Biochemist: Here are the two sequences.

The target, a bacterial MPN domain-containing protein: MLVINRTVLEAVIAQAREELPYEACGYLAEKNGLVEAAISLTNIDKAADHFSLDPAEQFAAIKAMRGQGQHLRAVYHSHPETPARPSLEDIRLAYDPEISYVIISLADPERFEVKSFRISQGQVSSEEIQLVDEPSLG

The starting binder, a nanobody: QVQLVETGGGLVQAGGSLRLSCATSGFDFSLYAMGWYRQAPGKERELVASISRRGRTNYADSVKGRFTISRDNAKNTISLEMNSLKPDDTAVYYCNIEFPGGKTGGNWGQGTQVTVSS

A model of the two together, with the target as the first chain:
């Protein structure tokens, strides 16, 4: 189960909207069992159907989480035109079974779809998302 | 800053073994997953093996059962033990950091050449 602050998820969706037509991406930071922050990362591919991350931003994000007592809980990216399901490439690149893979679909502009997945050795399982209405419960 | 130095390559006959090593510096090694990649002439670089922060491993189908990745957080190194080598394993081998979400712009080192003769 992915437990996430509602305002954090809303910020991720807002980022995904703002970065259209490109895939948005970033990290979700957890502290005490609650995802309390999102760290937006630059999609250096600038594409609607794939993304790559800048290693300098990835290093900085992980270091910032550690400096605030947080840990990496999930990677997220958006699908501007396709459902919230991991692609074959997403599955192939998912080497860490200890984090979640969150996908935001903007395919329906009136109903955004957000799904969380666990991926282990090419096997995908759905993970429930629980929204919490407080910014931080530390 | 980030440095990745691959060693241990060489010429070996088919069926032989090699052990590659990757020395790392410039980052907090224990916080990251690591991978070994290879690139044969005229081909794209491909992931061969990966190892998570906690030691969970994954392998390309072409090397399963023959290659073993390991890490030593005290020495900031990863290793690739390659057994039952085949001519098709001939490539330059690279190590790199595996970030969640896959693809990166990369901090590739010079790599180490592995040549497997028939």
């Amino acid at each position: 189960m992915l437990v996430i602050n509602r305002t954090v998820l809303e910020a991720v969706i807002a980022q995904a909207r703002e970065e259209l037509p490109y895939e948005a991406c970033g990290y979700l930071a957890e502290k005490n069992g609650l995802v309390e922050a999102a760290i937006s990362l630059t999609n250096i591919d600038k594409a609607a159907d794939h993304f790559s991350l800048d290693p300098a931003e990835q290093f900085a994000a992980i270091k910032a989480m550690r400096g605030q007592g947080q840990h990496l809980r999930a990677v997220y990216h958006s699908h501007p035109e396709t459902p919230a399901r991991p692609s074959l490439e997403d599955i192939r690149l998912a080497y860490d079974p200890e984090i979640s893979y969150v996908i935001i679909s903007l395919a329906d502009p009136e109903r955004f779809e957000v799904k969380s997945f666990r991926i282990s050795q090419g096997q995908v399982s759905s993970e429930e998302i629980q929204l919490v209405d407080e910014p931080s419960l530390g | 800053q980030v440095q990745l130095v691959e060693t241990g390559g060489g010429l070996v006959q088919a069926g032989g073994s090699l052990r590659l090593s990757c020395a790392t510096s410039g980052f907090d090694f224990s916080l990251y997953a690591m991978g070994w990649y290879r690139q044969a002439p005229g081909k794209e670089r491909e992931l061969v093996a990966s190892i998570s922060r906690r030691g969970r491993t994954n392998y390309a189908d072409s090397v399963k059962g023959r290659f073993t990745i390991s890490r030593d957080n005290a020495k900031n190194t990863i290793s690739l033990e390659m057994n039952s080598l085949k001519p098709d394993d001939t490539a330059v081998y690279y190590c790199n950091i595996e970030f969640p979400g896959g693809k990166t712009g990369g901090n590739w080192g010079q790599g180490t050449q592995v040549t497997v003769s028939s």

Where do they meet?

Structural biologist: Numbering sequentially along each chain, the binder's CDR3 reaches the target's helical P55, Q58 and F59, strand residues Y27 and L72, and loop residue Y95. CDR1 meets the target's F59, I62 and R66, while CDR2 lies by its P97 and E98. Every structure here is computed rather than measured, as is every verdict on binding.

Biochemist: True or false: E98->L/G106->P in the binder's CDR3 strengthens binding.

Structural biologist: True, predicted binding improves, and this variant becomes the incumbent. Leucine keeps the glutamate's contact with the target's Y95 without the charge, and proline rests against the target's P55, which glycine only grazes. The binder's P100 loses a backbone hydrogen bond to the target's Y27. A greasier, stiffer loop may help, but neither mutation can claim the credit alone.

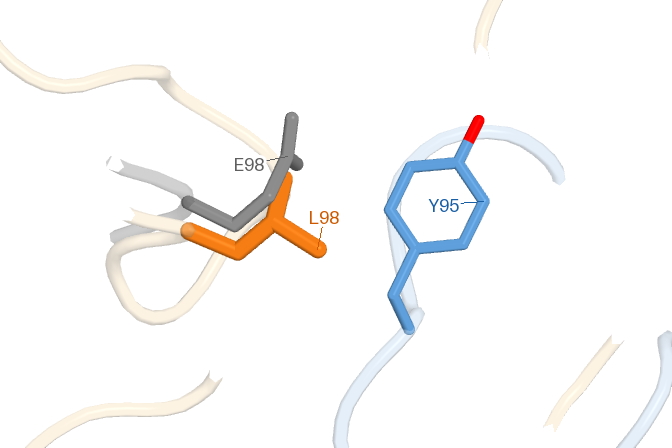
E98->L beside the target's Y95, with the old side chain gray, the new one orange and target residues blue. Here and below, any dashes link polar atoms that lie close in one sampled model; the discussion ignores those that don't recur across predictions.

Biochemist: Does K103->D, also in CDR3, do anything to binding?

Structural biologist: Yes, it strengthens predicted binding greatly, so it is carried forward. Lysine hydrogen-bonds to the backbone of the target's F51, whereas aspartate bonds to the target's Q58. The binder's A33 also takes over from its L47 against the target's Y95. I infer that a short hydrogen-bond acceptor suits the glutamine and helps seat the loop.

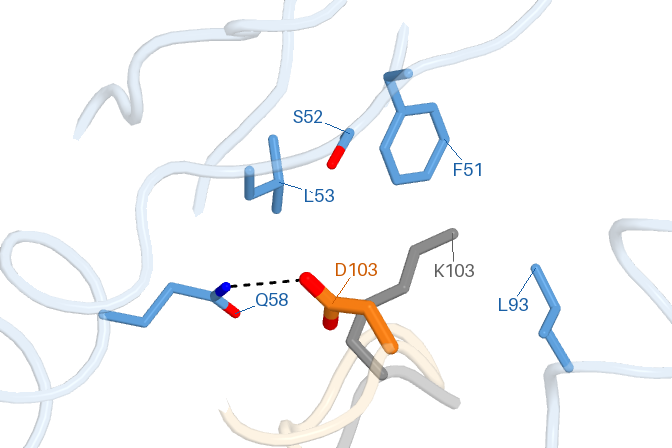
K103->D with the target's F51, L53 and Q58.

Biochemist: Tell me whether F27->V/F99->L affects binding.

Structural biologist: It seems to: predicted binding weakens. In CDR1, valine actually makes better contact with the target's F59. In CDR3, leucine keeps the target's P55, Q58 and F59 but loses its I62 and a backbone hydrogen bond to its Y95. The binder's D103 also lets go of Q58. Leucine may fill the ring's space poorly, though the two mutations aren't separated.

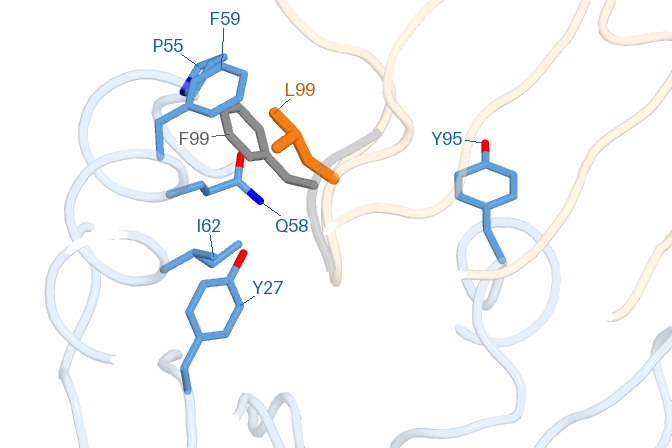
F99->L with the target's P55, Q58, F59, I62 and Y95.

Biochemist: Does binding get worse or better with S50->M in CDR2?

Structural biologist: Worse, the prediction says. Serine hardly reaches the target's Y95, while methionine lies against it, ordinarily a favorable pairing. The contacts don't explain this loss.

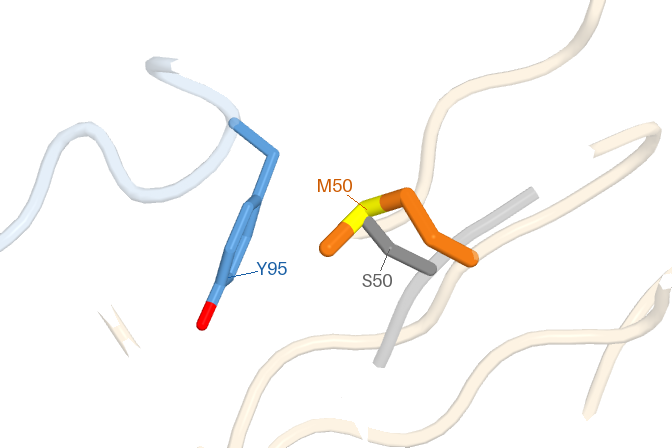
S50->M beside the target's Y95.

Biochemist: Should I worry about P100->I/G102->Y in CDR3?

Structural biologist: Yes, binding is predicted to worsen sharply. Proline nestles against the target's Y27, I62 and L72, but isoleucine moves to its V75 and I99. Where glycine makes little contact, tyrosine spreads over the target's H50, F51, S52 and L93 and hydrogen-bonds to its E89. Yet the binder's L98 and F99 lose their backbone bonds to the target's Y95, suggesting that the new surface costs the loop its fit.

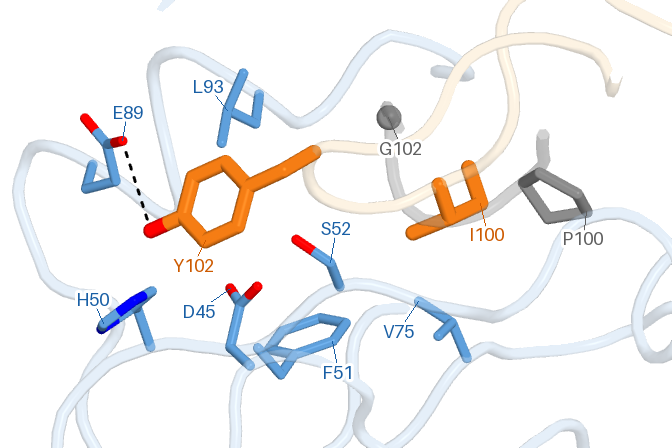
P100->I/G102->Y with the target's H50, F51, S52, V75, E89 and L93.

Biochemist: Could L98->P in CDR3 boost affinity?

Structural biologist: No, it likely reduces it a great deal. Proline still touches the target's Y95, but leucine's backbone hydrogen bond to that residue disappears. Proline has no amide hydrogen and restricts the backbone, and either could be responsible. The binder's F99 also leaves the target's P55, and D103 loses its bond to Q58.

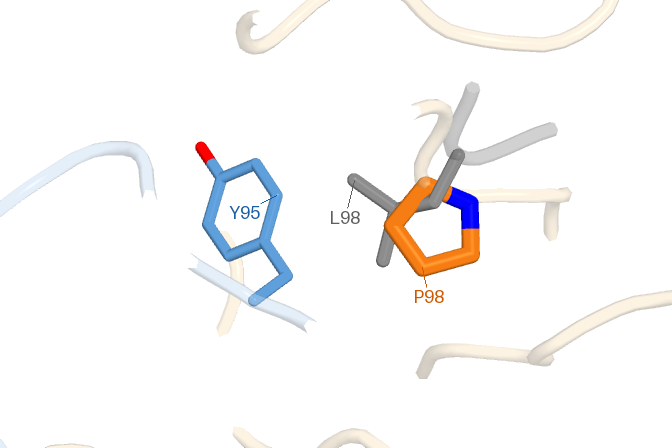
L98->P beside the target's Y95.

Biochemist: True or false: F27->Y/F99->N/P100->A strengthens binding.

Structural biologist: False; predicted binding gets much weaker, and no reliable docking emerges. The binder's F27 only skims the target's F59, whereas F99 and P100 cover a largely hydrophobic patch. Putting a polar amide and a small methyl group there plausibly removes the anchor, but I can't divide the blame.

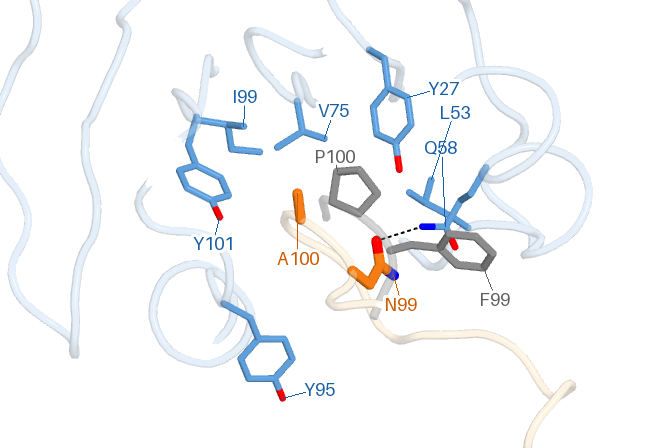
F99->N and P100->A with the target's Y27, Q58, V75 and Y95.

Biochemist: Does L31->E in CDR1 do anything to binding?

Structural biologist: Not really, it's predicted to be neutral, so leucine stays. Leucine touches the target's I62 and R66; glutamate gives up I62 and forms a salt bridge with R66. The charge pairing may just offset the lost hydrophobic contact.

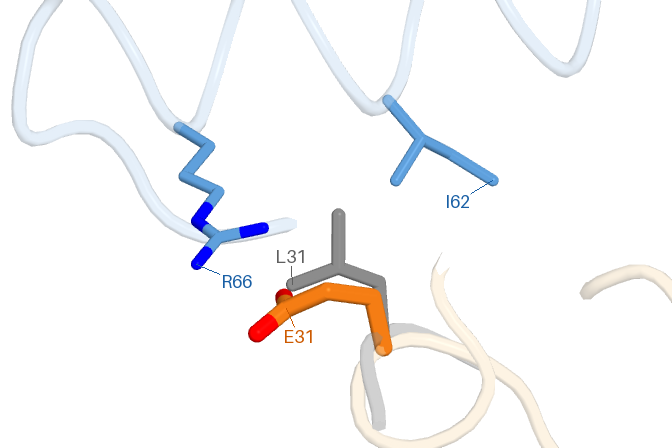
L31->E with the target's I62 and R66.

Biochemist: Tell me whether G101->S/D103->L in CDR3 affects binding.

Structural biologist: It seems to: computed binding weakens. Leucine trades aspartate's hydrogen bond to the target's Q58 for contact with its F51, S52 and L53. Serine bonds to Q58 instead, from a position where glycine touches little. That substitute bond apparently isn't equivalent, although either mutation could carry the cost.

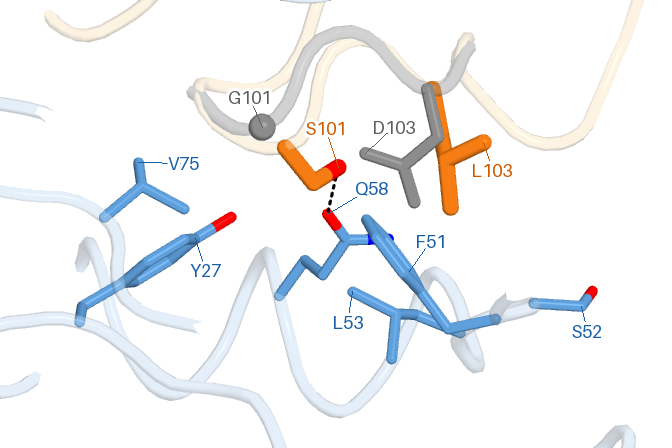
G101->S/D103->L with the target's F51, S52, L53 and Q58.

Biochemist: Is binding worse or better with L31->A/Y32->V in CDR1?

Structural biologist: Much worse, most likely. Alanine keeps the target's R66 but loses its I62. Valine only brushes I62, whereas tyrosine covers both that residue and the target's F59. CDR3's backbone bonds to the target's Y95 go too. These smaller side chains probably leave the helix face underfilled.

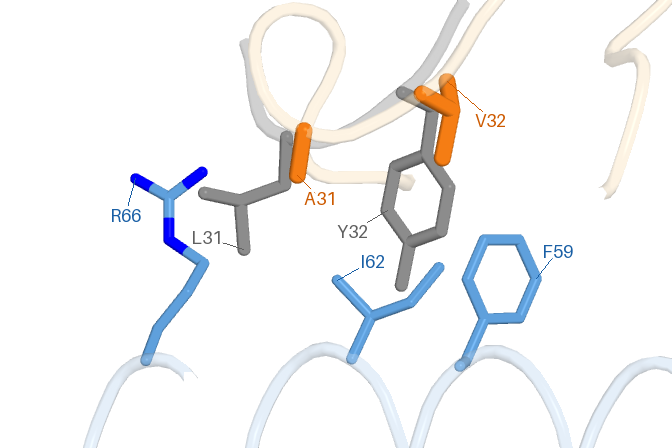
L31->A/Y32->V with the target's F59, I62 and R66.

Biochemist: I'm wondering about P100->R in CDR3. Should I be worried?

Structural biologist: Yes, binding is predicted to fall steeply, with no trustworthy arrangement of the complex. This mutation comes alone, so it shows that the position matters. The target's Y27, I62 and L72 seem to suit a compact, rigid, nonpolar residue, and arginine is long, flexible and charged.

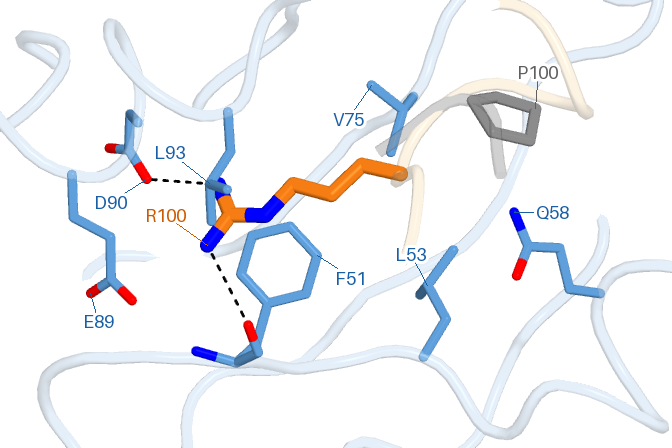
P100->R with the target's F51, L53, Q58, E89 and D90.

Biochemist: Could L31->G/F99->L boost affinity?

Structural biologist: No, predicted affinity drops a long way. Glycine loses the target's I62 and scarcely reaches its R66. Leucine at 99 retains the target's P55 and Q58, but not F59, I62 or the backbone bond to Y95. Both loops surrender contact with the same helix, which probably compounds the damage.

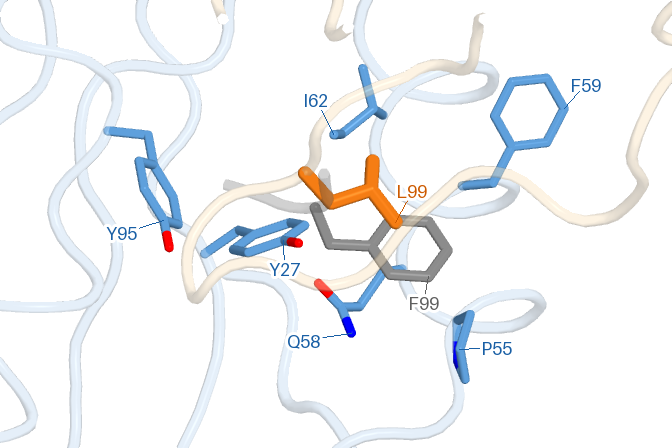
F99->L with the target's P55, Q58, F59, I62 and Y95.

Biochemist: True or false: L31->Y/G102->I/P106->M strengthens binding.

Structural biologist: False; the modelled binding is far weaker. Tyrosine hydrogen-bonds to the target's R66 but leaves its I62. Isoleucine adds contact with the target's Y27, F51, L53 and V75, while methionine keeps P55 and loses F59. The binder's L98 also loses its backbone bond to the target's Y95. Bulk at 102 may distort CDR3, as it may in the earlier tyrosine variant, but neither case isolates it.

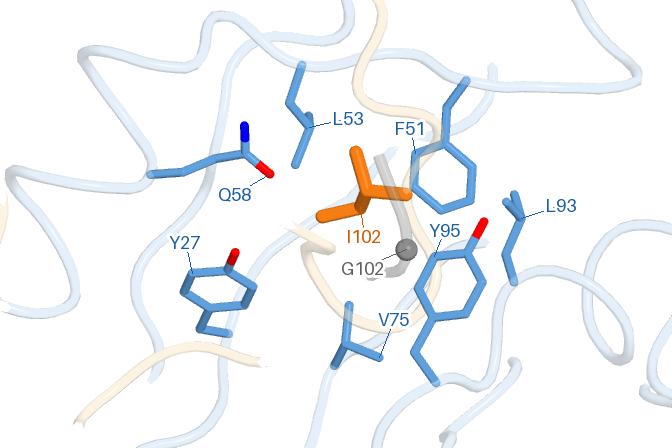
G102->I with the target's Y27, F51, L53 and V75.

Biochemist: Does L98->G/F99->K/D103->Y in CDR3 do anything to binding?

Structural biologist: Yes, it weakens predicted binding severely, and the binder's placement becomes uncertain. The mutations remove the leucine beside the target's Y95, the ring against its P55 and F59, and the aspartate bonded to its Q58. Presumably that is too much support to lose at once.

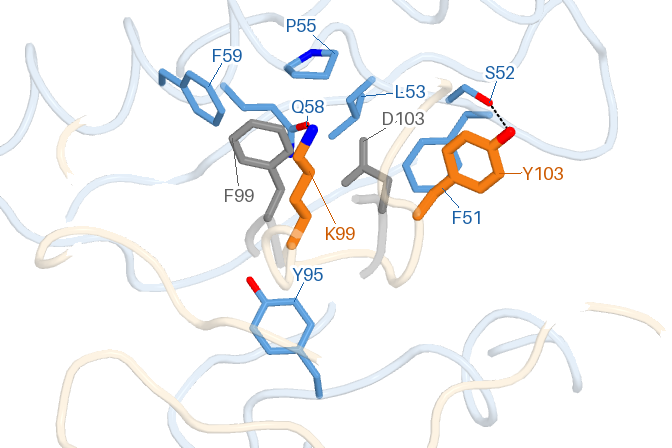
F99->K and D103->Y with the target's L53, P55, Q58, F59 and Y95.

Biochemist: Tell me whether G101->L in CDR3 affects binding.

Structural biologist: It doesn't appear to in the prediction, so glycine stays. Glycine only grazes the target's V75 and L93, while leucine fits against its Y27, F51, L53 and V75. There is evidently room, but the contacts don't explain why filling it earns nothing.

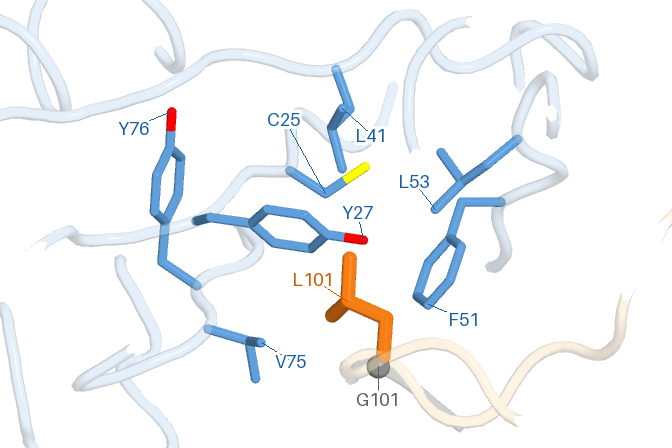
G101->L with the target's Y27, F51, L53 and V75.

Biochemist: Does binding get worse or better with L31->W/S50->D/R56->D?

Structural biologist: Better, by the prediction, and this becomes the incumbent. In CDR1, tryptophan keeps the target's I62 and R66 and extends to its K63; a broad ring can lie along those long side chains. In CDR2, position 50 still hardly meets the target's Y95, and D56 replaces a salt bridge to the target's E98 with a like-charge approach. Tryptophan is the most plausible contributor, but no variant tests it alone.

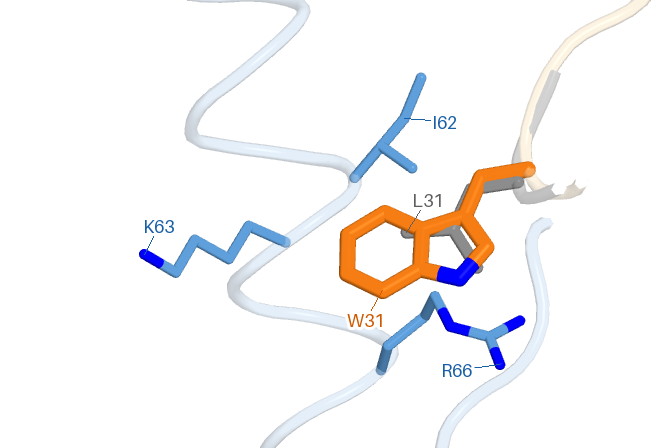
L31->W with the target's I62, K63 and R66.

Biochemist: Should F99->L/D103->L in CDR3 worry me?

Structural biologist: Yes, binding is predicted to worsen greatly. Position 99 loses the target's F59 and the backbone bond to its Y95. Leucine at 103 touches the target's L53 but lacks aspartate's hydrogen bonds to that residue's backbone and to Q58. The binder's D28 gains a salt bridge with the target's R66, which apparently can't compensate.

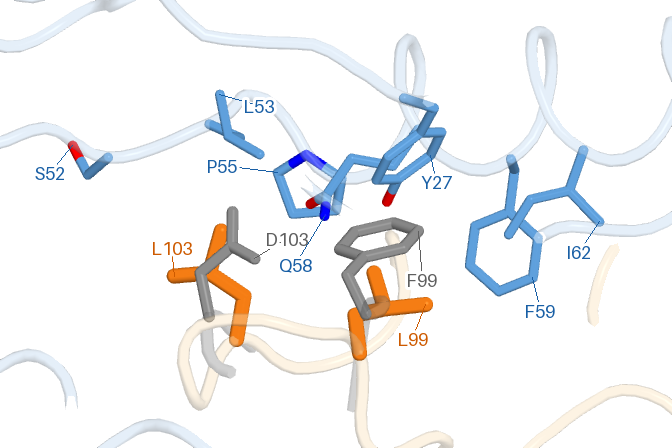
F99->L/D103->L with the target's L53, P55, Q58 and F59.

Biochemist: Could L98->Y/F99->Y in CDR3 boost affinity?

Structural biologist: No, it likely cuts it drastically, and no dependable bound structure results. The binder's L98 and F99 normally hold the target's Y95 and the helix around its F59. The larger ring at 98 or the added hydroxyl at 99 may not fit, but I can't say which.

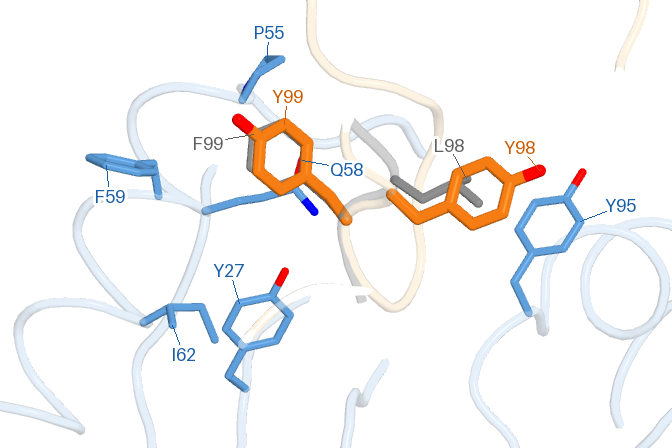
L98->Y/F99->Y with the target's P55, Q58, F59 and Y95.

Biochemist: Which design comes out best overall?

Structural biologist: The one carrying L31->W/S50->D/R56->D/E98->L/K103->D/G106->P. It is predicted to bind far better than the starting nanobody, with a confidently modelled interface.

Its sequence: QVQLVETGGGLVQAGGSLRLSCATSGFDFSWYAMGWYRQAPGKERELVADISRRGDTNYADSVKGRFTISRDNAKNTISLEMNSLKPDDTAVYYCNILFPGGDTGPNWGQGTQVTVSS

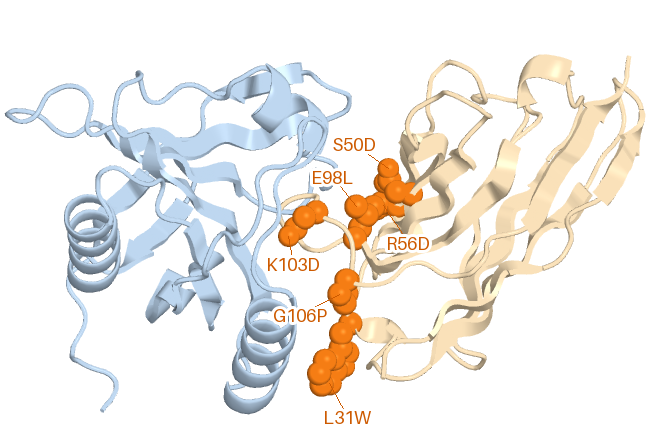
The final complex, with the target pale blue, the binder pale orange and the side chains that differ from the start as orange spheres.

Biochemist: So what does this target want from a binder?

Structural biologist: The predictions favor a precisely seated CDR3. That means leucine at 98 beside the target's Y95, phenylalanine at 99 against its P55, Q58 and F59, and backbone bonds from both positions to Y95. They favor compact proline at 100 against the target's Y27, I62 and L72, and a short acceptor, aspartate, at 103 facing its Q58, which is the clearest single gain. Proline at 106 and large aromatics at 31 and 32 cover more of the target's helix, though the evidence for them comes from combined mutations.

They disfavor proline at 98, arginine at 100 and methionine at 50. Variants that replace F99 or D103, enlarge G102 or shrink 31 and 32 also fare worse, always with more than one mutation present. Position 101 tolerates leucine without benefit. Above all, the predictions favor preserving the loop's fit, and extra contact that disturbs it is best avoided.